Interviewer: The target is the ribosomal silencing factor RsfS from Verrucomicrobiota: MDSRKLALLCRELADNKKAEDIAILDVRELSSVTDYFVIASGTSEPHLRAIVDEITDKLRDEHDVRPKAIDGTLQAAWVVLDYFDVIVHVMRQDVRERYDLETLWGDAPRLKPRQRRTRTPSRKA

The starting binder is a nanobody: EVQLVESGGGLVQPGGSLTLSCAASGFTVSSYLMAWYRQAPGKKRELVAGIFSSGRTNYADSVKGRFTISRDNAKNSVYLQMNSLRAEDTAVYYCAASEFFYIVPGRDSYWGQGTLVTVSS

Predicted starting complex, target first:
């Protein structure tokens, strides 16, 4: 799967479980090791688990996509899903602010929300 | 074996300057993400500055314009020049390193023991 498509799908799956403040950092011009960071916040350990499970289960079951590694823990309120050219960070908001990946990568462009194509009825030239 | 050793901490008056050093062994600093974090008494650890393998740098808003991170590849060391120091900069400063694009506890990342900076008259 294309790395940009995978990053956008991870955002959608996190949103399905009401993850907060979902950001995608485009690091392709800044790094040779990965293409995108997806960063999403949860409010509690069960919420973080639901987000992580939605991403991992749906990617496996619907797309046959599996992570290279899973790091961190729910107890630390920071789980890292390593999908090779997409790395997903699922964090409690206070942990996200403490480690501040977004400042560390402050020069990375952010992907905007996907613009859904809307078909307008009948258009005249 | 990987080691990070911080030095250069001490007592300094407000408005003063200090240079922190982080000497690395067991890896090449130019190949890693290197960062400074700090932890003030009773507070959680926070990012101060980072320098990437490419040489790109980024800073926390609270220190931007006052602090500079730099790297000396010949000495395999990373530095934090701290100018215009304030009481709120009082903290233990930690050097951290990672092969990856982020530094997280428990994943192939390395931390020094820290060096204390006290800003007080």
């Amino acid at each position: 799967m294309d790395s940009r498509k995978l990053a956008l799908l991870c955002r959608e799956l996190a949103d399905n479980k009401k993850a907060e403040d979902i950001a995608i950092l485009d690091v392709r011009e800044l790094s040779s090791v990965t293409d995108y960071f997806v960063i999403a916040s949860g409010t509690s350990e069960p919420h973080l688990r639901a987000i992580v499970d939605e991403i991992t289960d749906k990617l496996r079951d619907e797309h046959d996509v599996r992570p290279k590694a899973i790091d961190g823990t729910l107890q630390a309120a920071w789980v890292v899903l390593d999908y090779f050219d997409v790395i997903v960070h699922v964090m409690r908001q206070d942990v996200r602010e403490r480690y501040d990946l977004e400042t560390l990568w402050g020069d990375a462009p952010r992907l905007k929300p996907r613009q859904r194509r809307t078909r307008t009825p009948s258009r005249k030239a | 074996e990987v080691q990070l050793v911080e030095s250069g901490g001490g007592l300094v008056q407000p408005g003063g300057s200090l240079t922190l050093s982080c000497a690395a062994s067991g890896f090449t600093v130019s190949s890693y993400l290197m960062a400074w974090y700090r932890q003030a008494p009773g507070k959680k650890r926070e990012l101060v500055a980072g320098i990437f393998s490419s040489g790109r740098t980024n800073y926390a808003d609270s220190v931007k314009g006052r602090f500079t991170i730099s790297r000396d590849n010949a000495k395999n060391s990373v530095y934090l020049q701290m100018n215009s120091l304030r009481a709120e900069d009082t903290a233990v400063y930690y050097c951290a390193a990672s092969e990856f694009f982020y530094i997280v506890p428990g994943r192939d990342s390395y931390w020094g023991q820290g060096t204390l900076v006290t800003v007080s008259s």

Where do they meet?

Designer: The binder covers a hydrophobic patch including target W78, V80, Y99, L101, L104 and W105, flanked by the acidic D71 and D107. Numbering is sequential along each chain, not by an antibody scheme. All structures and binding effects here are computed, not measured in a laboratory.

Interviewer: Round one swaps binder G50->M, F52->Y and G106->R. What happens?

Designer: G50 grazes target L104, F52 rests on target L104 and W105, and G106 has no steady partner. The variant is predicted to bind far worse, with no reliable pose. Crowding near target L104 is possible, but no single swap can be blamed.

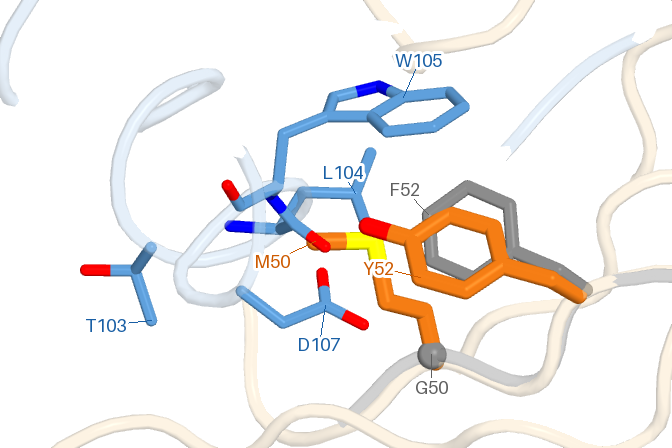
F52->Y and G50->M are overlaid on the earlier pose near target L104 and W105, with old side chains gray, new ones orange and target residues blue. The close-ups each come from a single predicted structure, whose polar contacts are dashed; some don't hold up in repeat predictions, and the text doesn't count them.

Interviewer: What about R56->N, F101->V and R107->H?

Designer: R56 contacts target L30 and forms a salt bridge with target D107, while R107 pairs with target D71. F101 lies against target V33, F37 and W105. Together the swaps are predicted to diminish binding. The pose is uncertain, though removing two salt bridges and a ring could account for the loss.

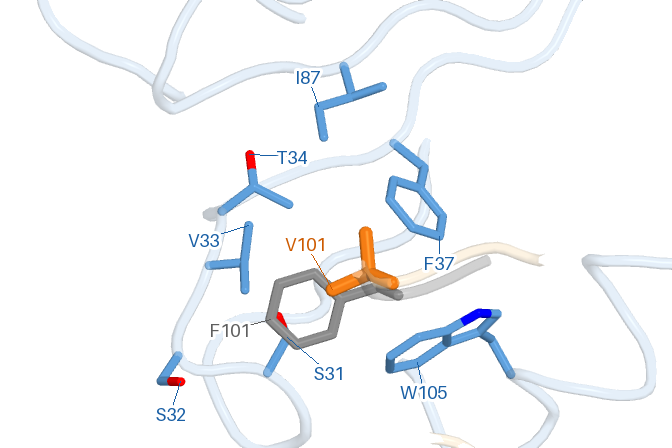
F101->V is shown near target V33, F37 and W105.

Interviewer: And N58->G alone?

Designer: N58 hydrogen-bonds to target D107 and the backbone of target L104. With glycine, the design is predicted to bind worse and cannot be placed confidently, probably because no side chain remains to make those bonds.

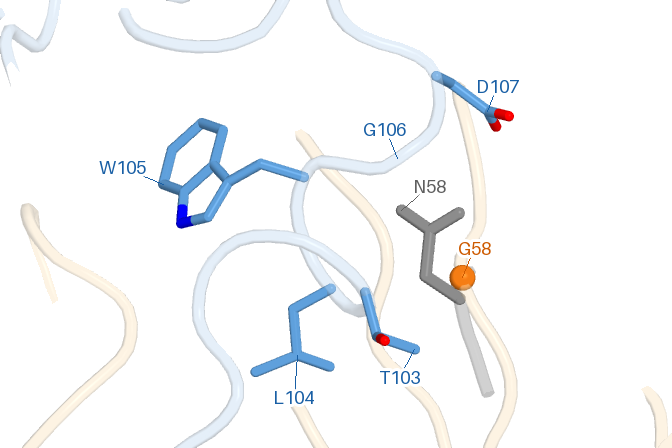
N58->G appears beside target L104 and D107.

Interviewer: How does F101->Y fare?

Designer: F101 touches target V33, F37 and W105, and its backbone hydrogen-bonds to that tryptophan. Tyrosine is predicted to boost binding, giving a new baseline. It keeps all but the target F37 contact and adds none, so the contacts don't explain the gain.

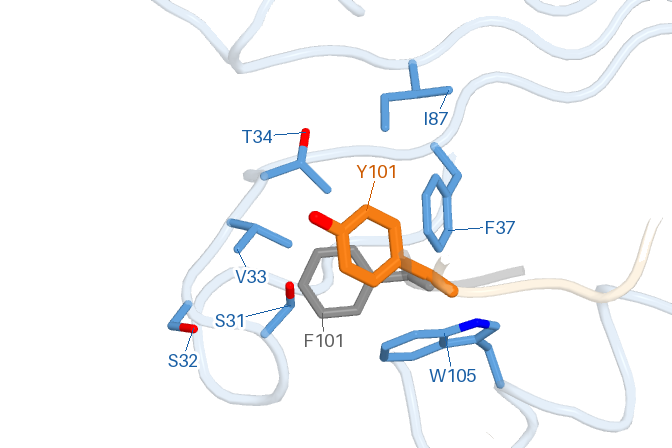
F101->Y is shown among target S31, V33, F37 and W105.

Interviewer: Round five combines L33->N, R56->K and Y102->W.

Designer: L33 sits on target L104, R56 meets target L30, W105 and D107, and Y102 nestles against target V80, H89 and L101. This combination is predicted to bind far worse than the baseline. No dependable pose emerges, perhaps because three contact points change at once.

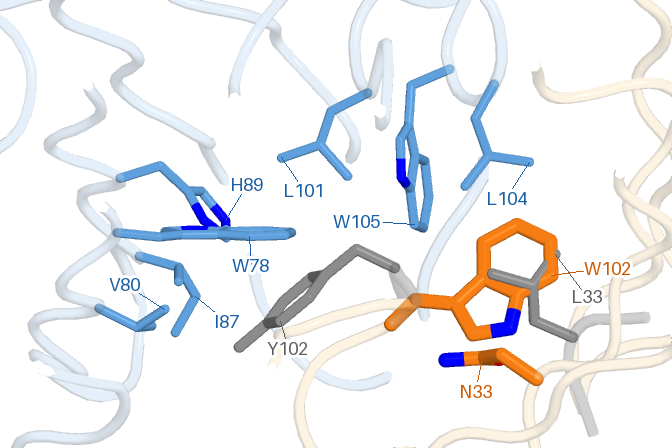
Y102->W and L33->N appear with target V80, H89, L101 and L104.

Interviewer: What does N58->K do?

Designer: N58 still links target L104 and D107 through hydrogen bonds. Lysine is predicted to diminish binding and leaves the pose unresolved. Taken with glycine, that suggests asparagine's short amide fits here in a way a long, charged chain cannot, even beside an acid.

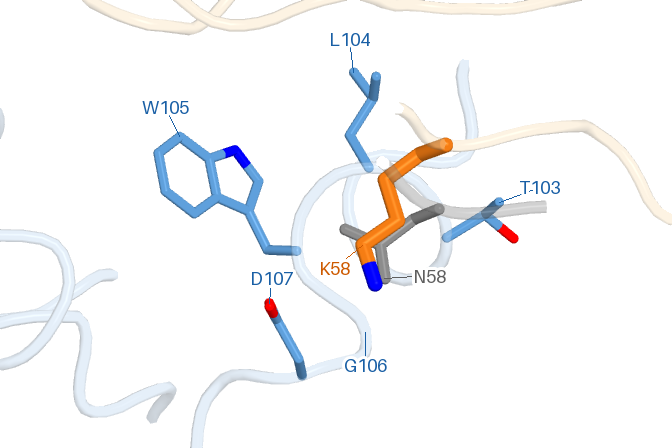
N58->K is drawn near target L104 and D107.

Interviewer: And Y102->L?

Designer: Y102 lies against target V80, H89 and L101. The leucine version is predicted to bind worse. It keeps those neighbors and also reaches target W78, but a branched chain may fill the space less well than a flat ring.

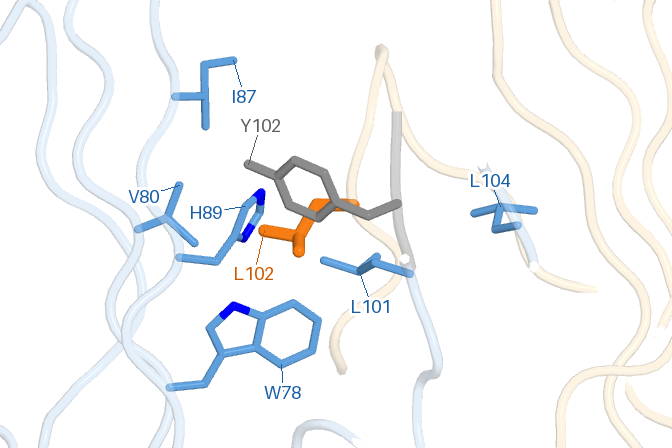
Y102->L is shown with target W78, V80, H89 and L101.

Interviewer: Round eight changes CDR3 with F100->R, I103->F and V104->P.

Designer: F100 has no lasting contact, I103 only brushes target W78 and Y99, and V104 leans on target W78. The trio is predicted to bind better and joins the baseline. R100 forms a salt bridge with target D71, F103 rests on target L104, and P104 just skims target W78. Elsewhere, binder N58 gains a bond to the backbone of target D107, while binder P105 leaves target Y99. The new charge pair and aromatic packing plausibly help, though no swap is isolated.

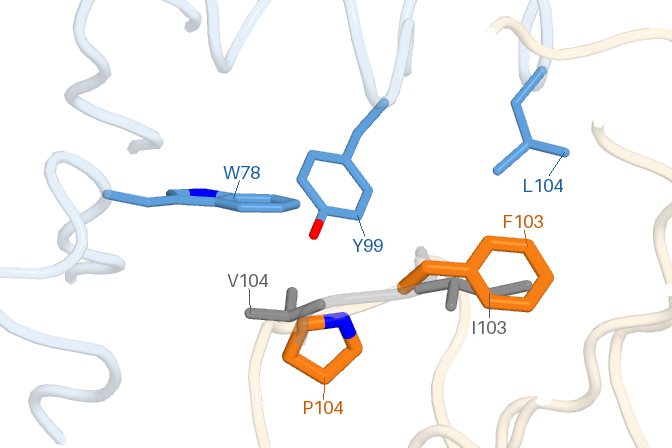
I103->F and V104->P appear near target W78, Y99 and L104.

Interviewer: What about R56->E, Y102->L and P105->L?

Designer: R56 engages target L30 and D107, Y102 meets target W78, V80, H89 and L101, and P105 also touches target W78. These swaps are predicted to diminish binding sharply, with no trustworthy pose. Glutamate may repel target D107, and Y102->L is already unfavorable alone in round seven.

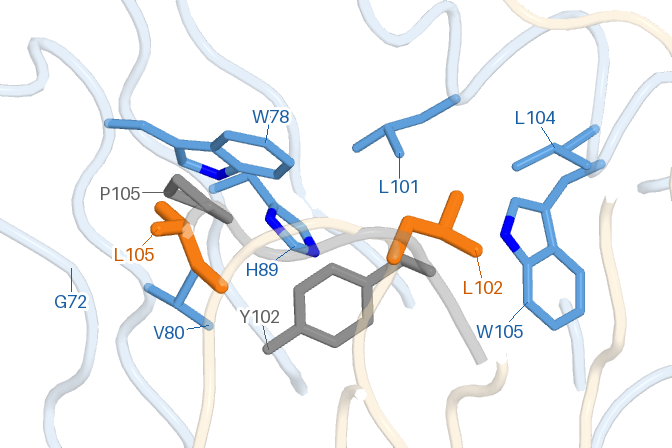
Y102->L and P105->L are drawn with target W78, V80, H89 and L101.

Interviewer: And R56->H by itself?

Designer: Arginine lies against target L30, hydrogen-bonds to its backbone and pairs with target D107. With histidine, the design is predicted to bind worse. H56 touches both residues, but a hydrogen bond replaces the salt bridge, the backbone bond disappears, and binder N58 loses target D107. A shorter, mostly neutral side chain seems unable to sustain that network.

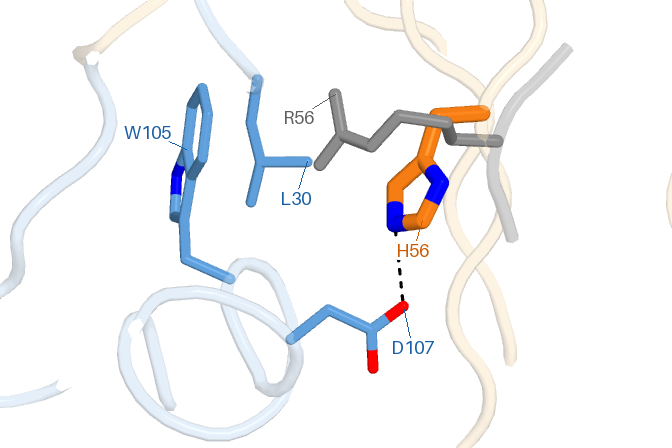
R56->H is shown beside target L30, W105 and D107.

Interviewer: Round eleven brings R56->Y, Y102->L and F103->W.

Designer: R56 spans target L30 and D107, Y102 occupies the patch around target V80, and F103 covers target L104. The result is predicted to bind far worse. Without a credible pose, lost charge and altered packing are only possible explanations.

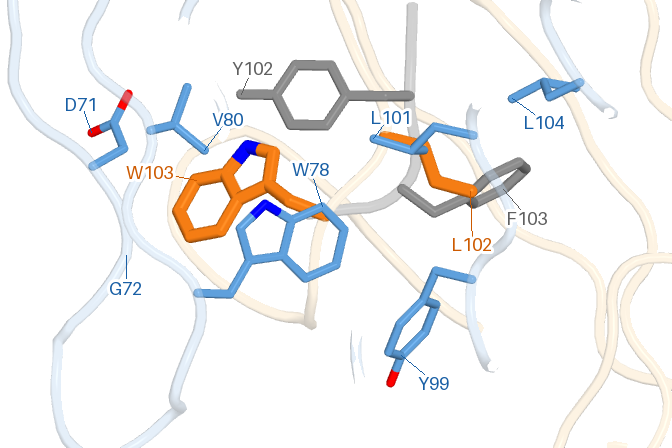
Y102->L and F103->W appear among target W78, V80, Y99 and L104.

Interviewer: How about R56->K on its own?

Designer: It replaces the same arginine between target L30 and D107, and is predicted to diminish binding greatly. Lysine hardly reaches target D107, and binder N58 loses that partner. Binder K44 also ends up near the like-charged target R98. Positive charge alone is apparently insufficient; arginine's reach and broad hydrogen-bonding tip probably matter.

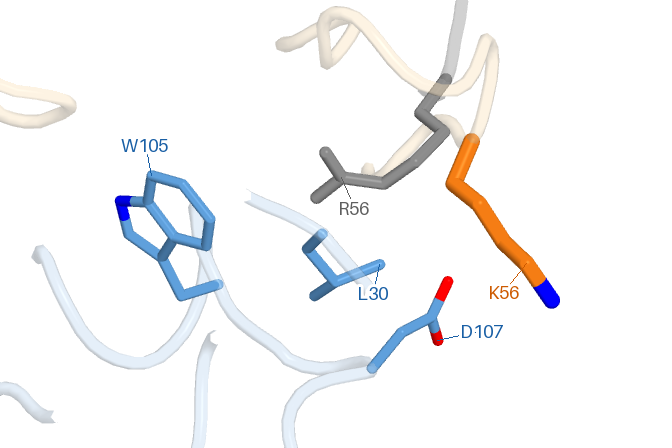
R56->K is drawn beside target L30, W105 and D107.

Interviewer: What happens with Y101->E?

Designer: Y101 touches target V33 and W105, with a backbone hydrogen bond to the latter. Glutamate is predicted to boost binding and enters the baseline. It preserves those contacts and adds a hydrogen bond to target S31. Since tyrosine also outranks phenylalanine, this spot may prefer a polar tip.

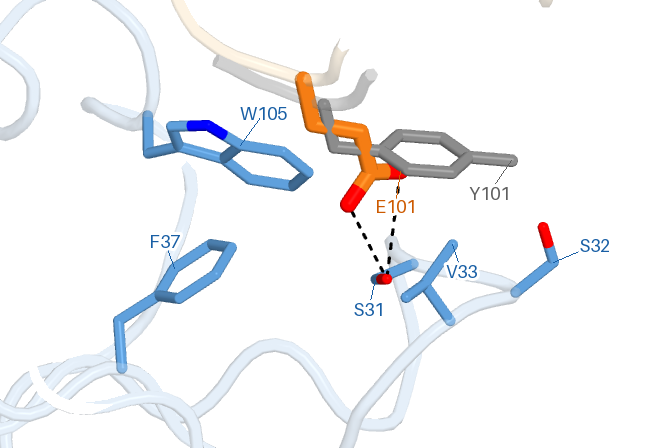
Y101->E is shown with target S31, V33 and W105.

Interviewer: And F52->L, R56->S and F103->V?

Designer: F52 and F103 both contact target L104, F52 also meets target W105, and R56 touches target L30, W105 and D107. The set is predicted to bind worse. L52 now rests on target L30 and W105, S56 hydrogen-bonds to target D107, and V103 makes only glancing contacts. Losing the salt bridge and both rings over target L104 is a likely cause.

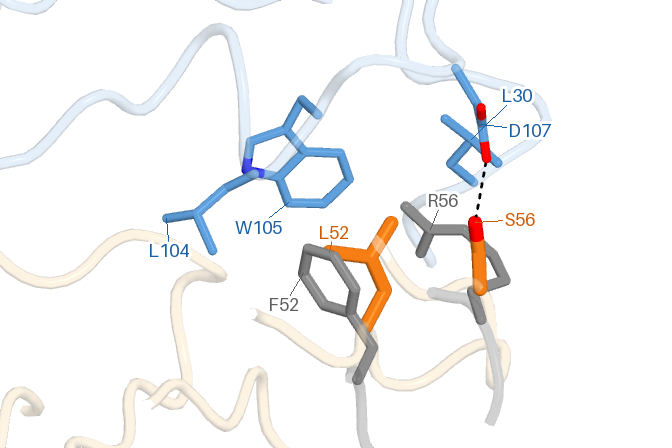
R56->S and F52->L appear near target L30, L104, W105 and D107.

Interviewer: What does Y102->N do?

Designer: Y102 sits against target W78, V80, H89 and L101. The asparagine variant is predicted to bind far worse. N102 shifts to target V33, F37 and I87, with a backbone hydrogen bond to target H89, and binder E101 loses both its hydrogen bonds. The ring probably holds CDR3 in position, which a small polar residue cannot do.

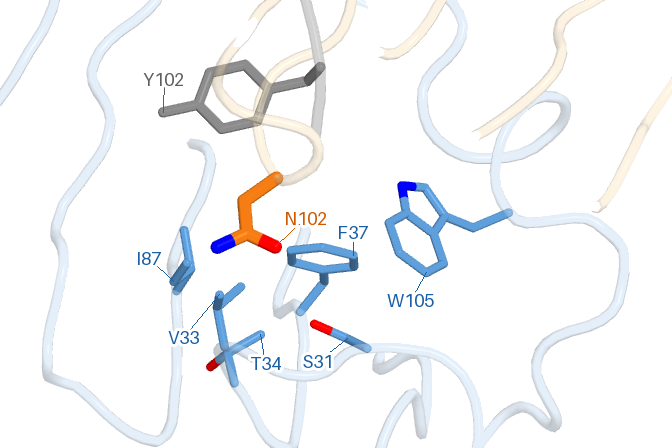
Y102->N is shown near target V33, F37 and I87, with the old binder overlaid on the new pose.

Interviewer: Which design ranks best overall?

Designer: The baseline from round thirteen, carrying R100, E101, F103 and P104. It is predicted to bind far better than the start, with a confidently modelled interface. Its sequence is: EVQLVESGGGLVQPGGSLTLSCAASGFTVSSYLMAWYRQAPGKKRELVAGIFSSGRTNYADSVKGRFTISRDNAKNSVYLQMNSLRAEDTAVYYCAASEREYFPPGRDSYWGQGTLVTVSS

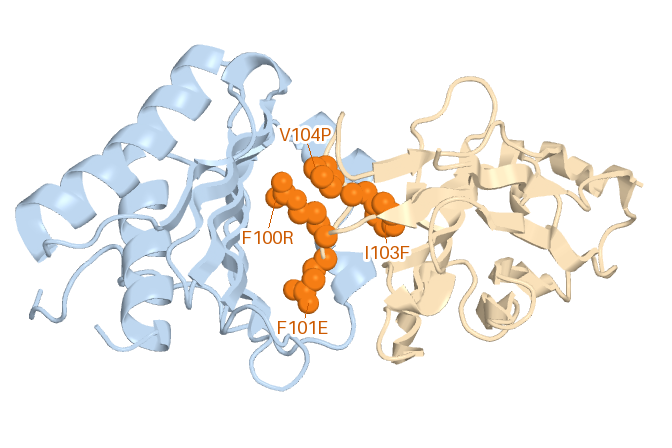
The whole final complex shows the target in pale blue, the binder in pale orange and side chains that differ from the start as orange spheres.

Interviewer: So what does this target want from a binder?

Designer: The predictions favor a hydrophobic center with well-placed polar edges. In the center, binder Y102 supplies a ring for the patch around target V80, while binder L33, L47, F52 and F103 surround target L104. At the edges, binder R56 and N58 hold target D107, E101 reaches target S31, and R100 pairs with target D71. The evidence for binder R100, F103 and P104 applies to them as a group.

The predictions argue against replacing binder R56, even with lysine, putting glycine or lysine at binder position 58, or trading the ring at binder position 102 for a smaller side chain, especially a polar one.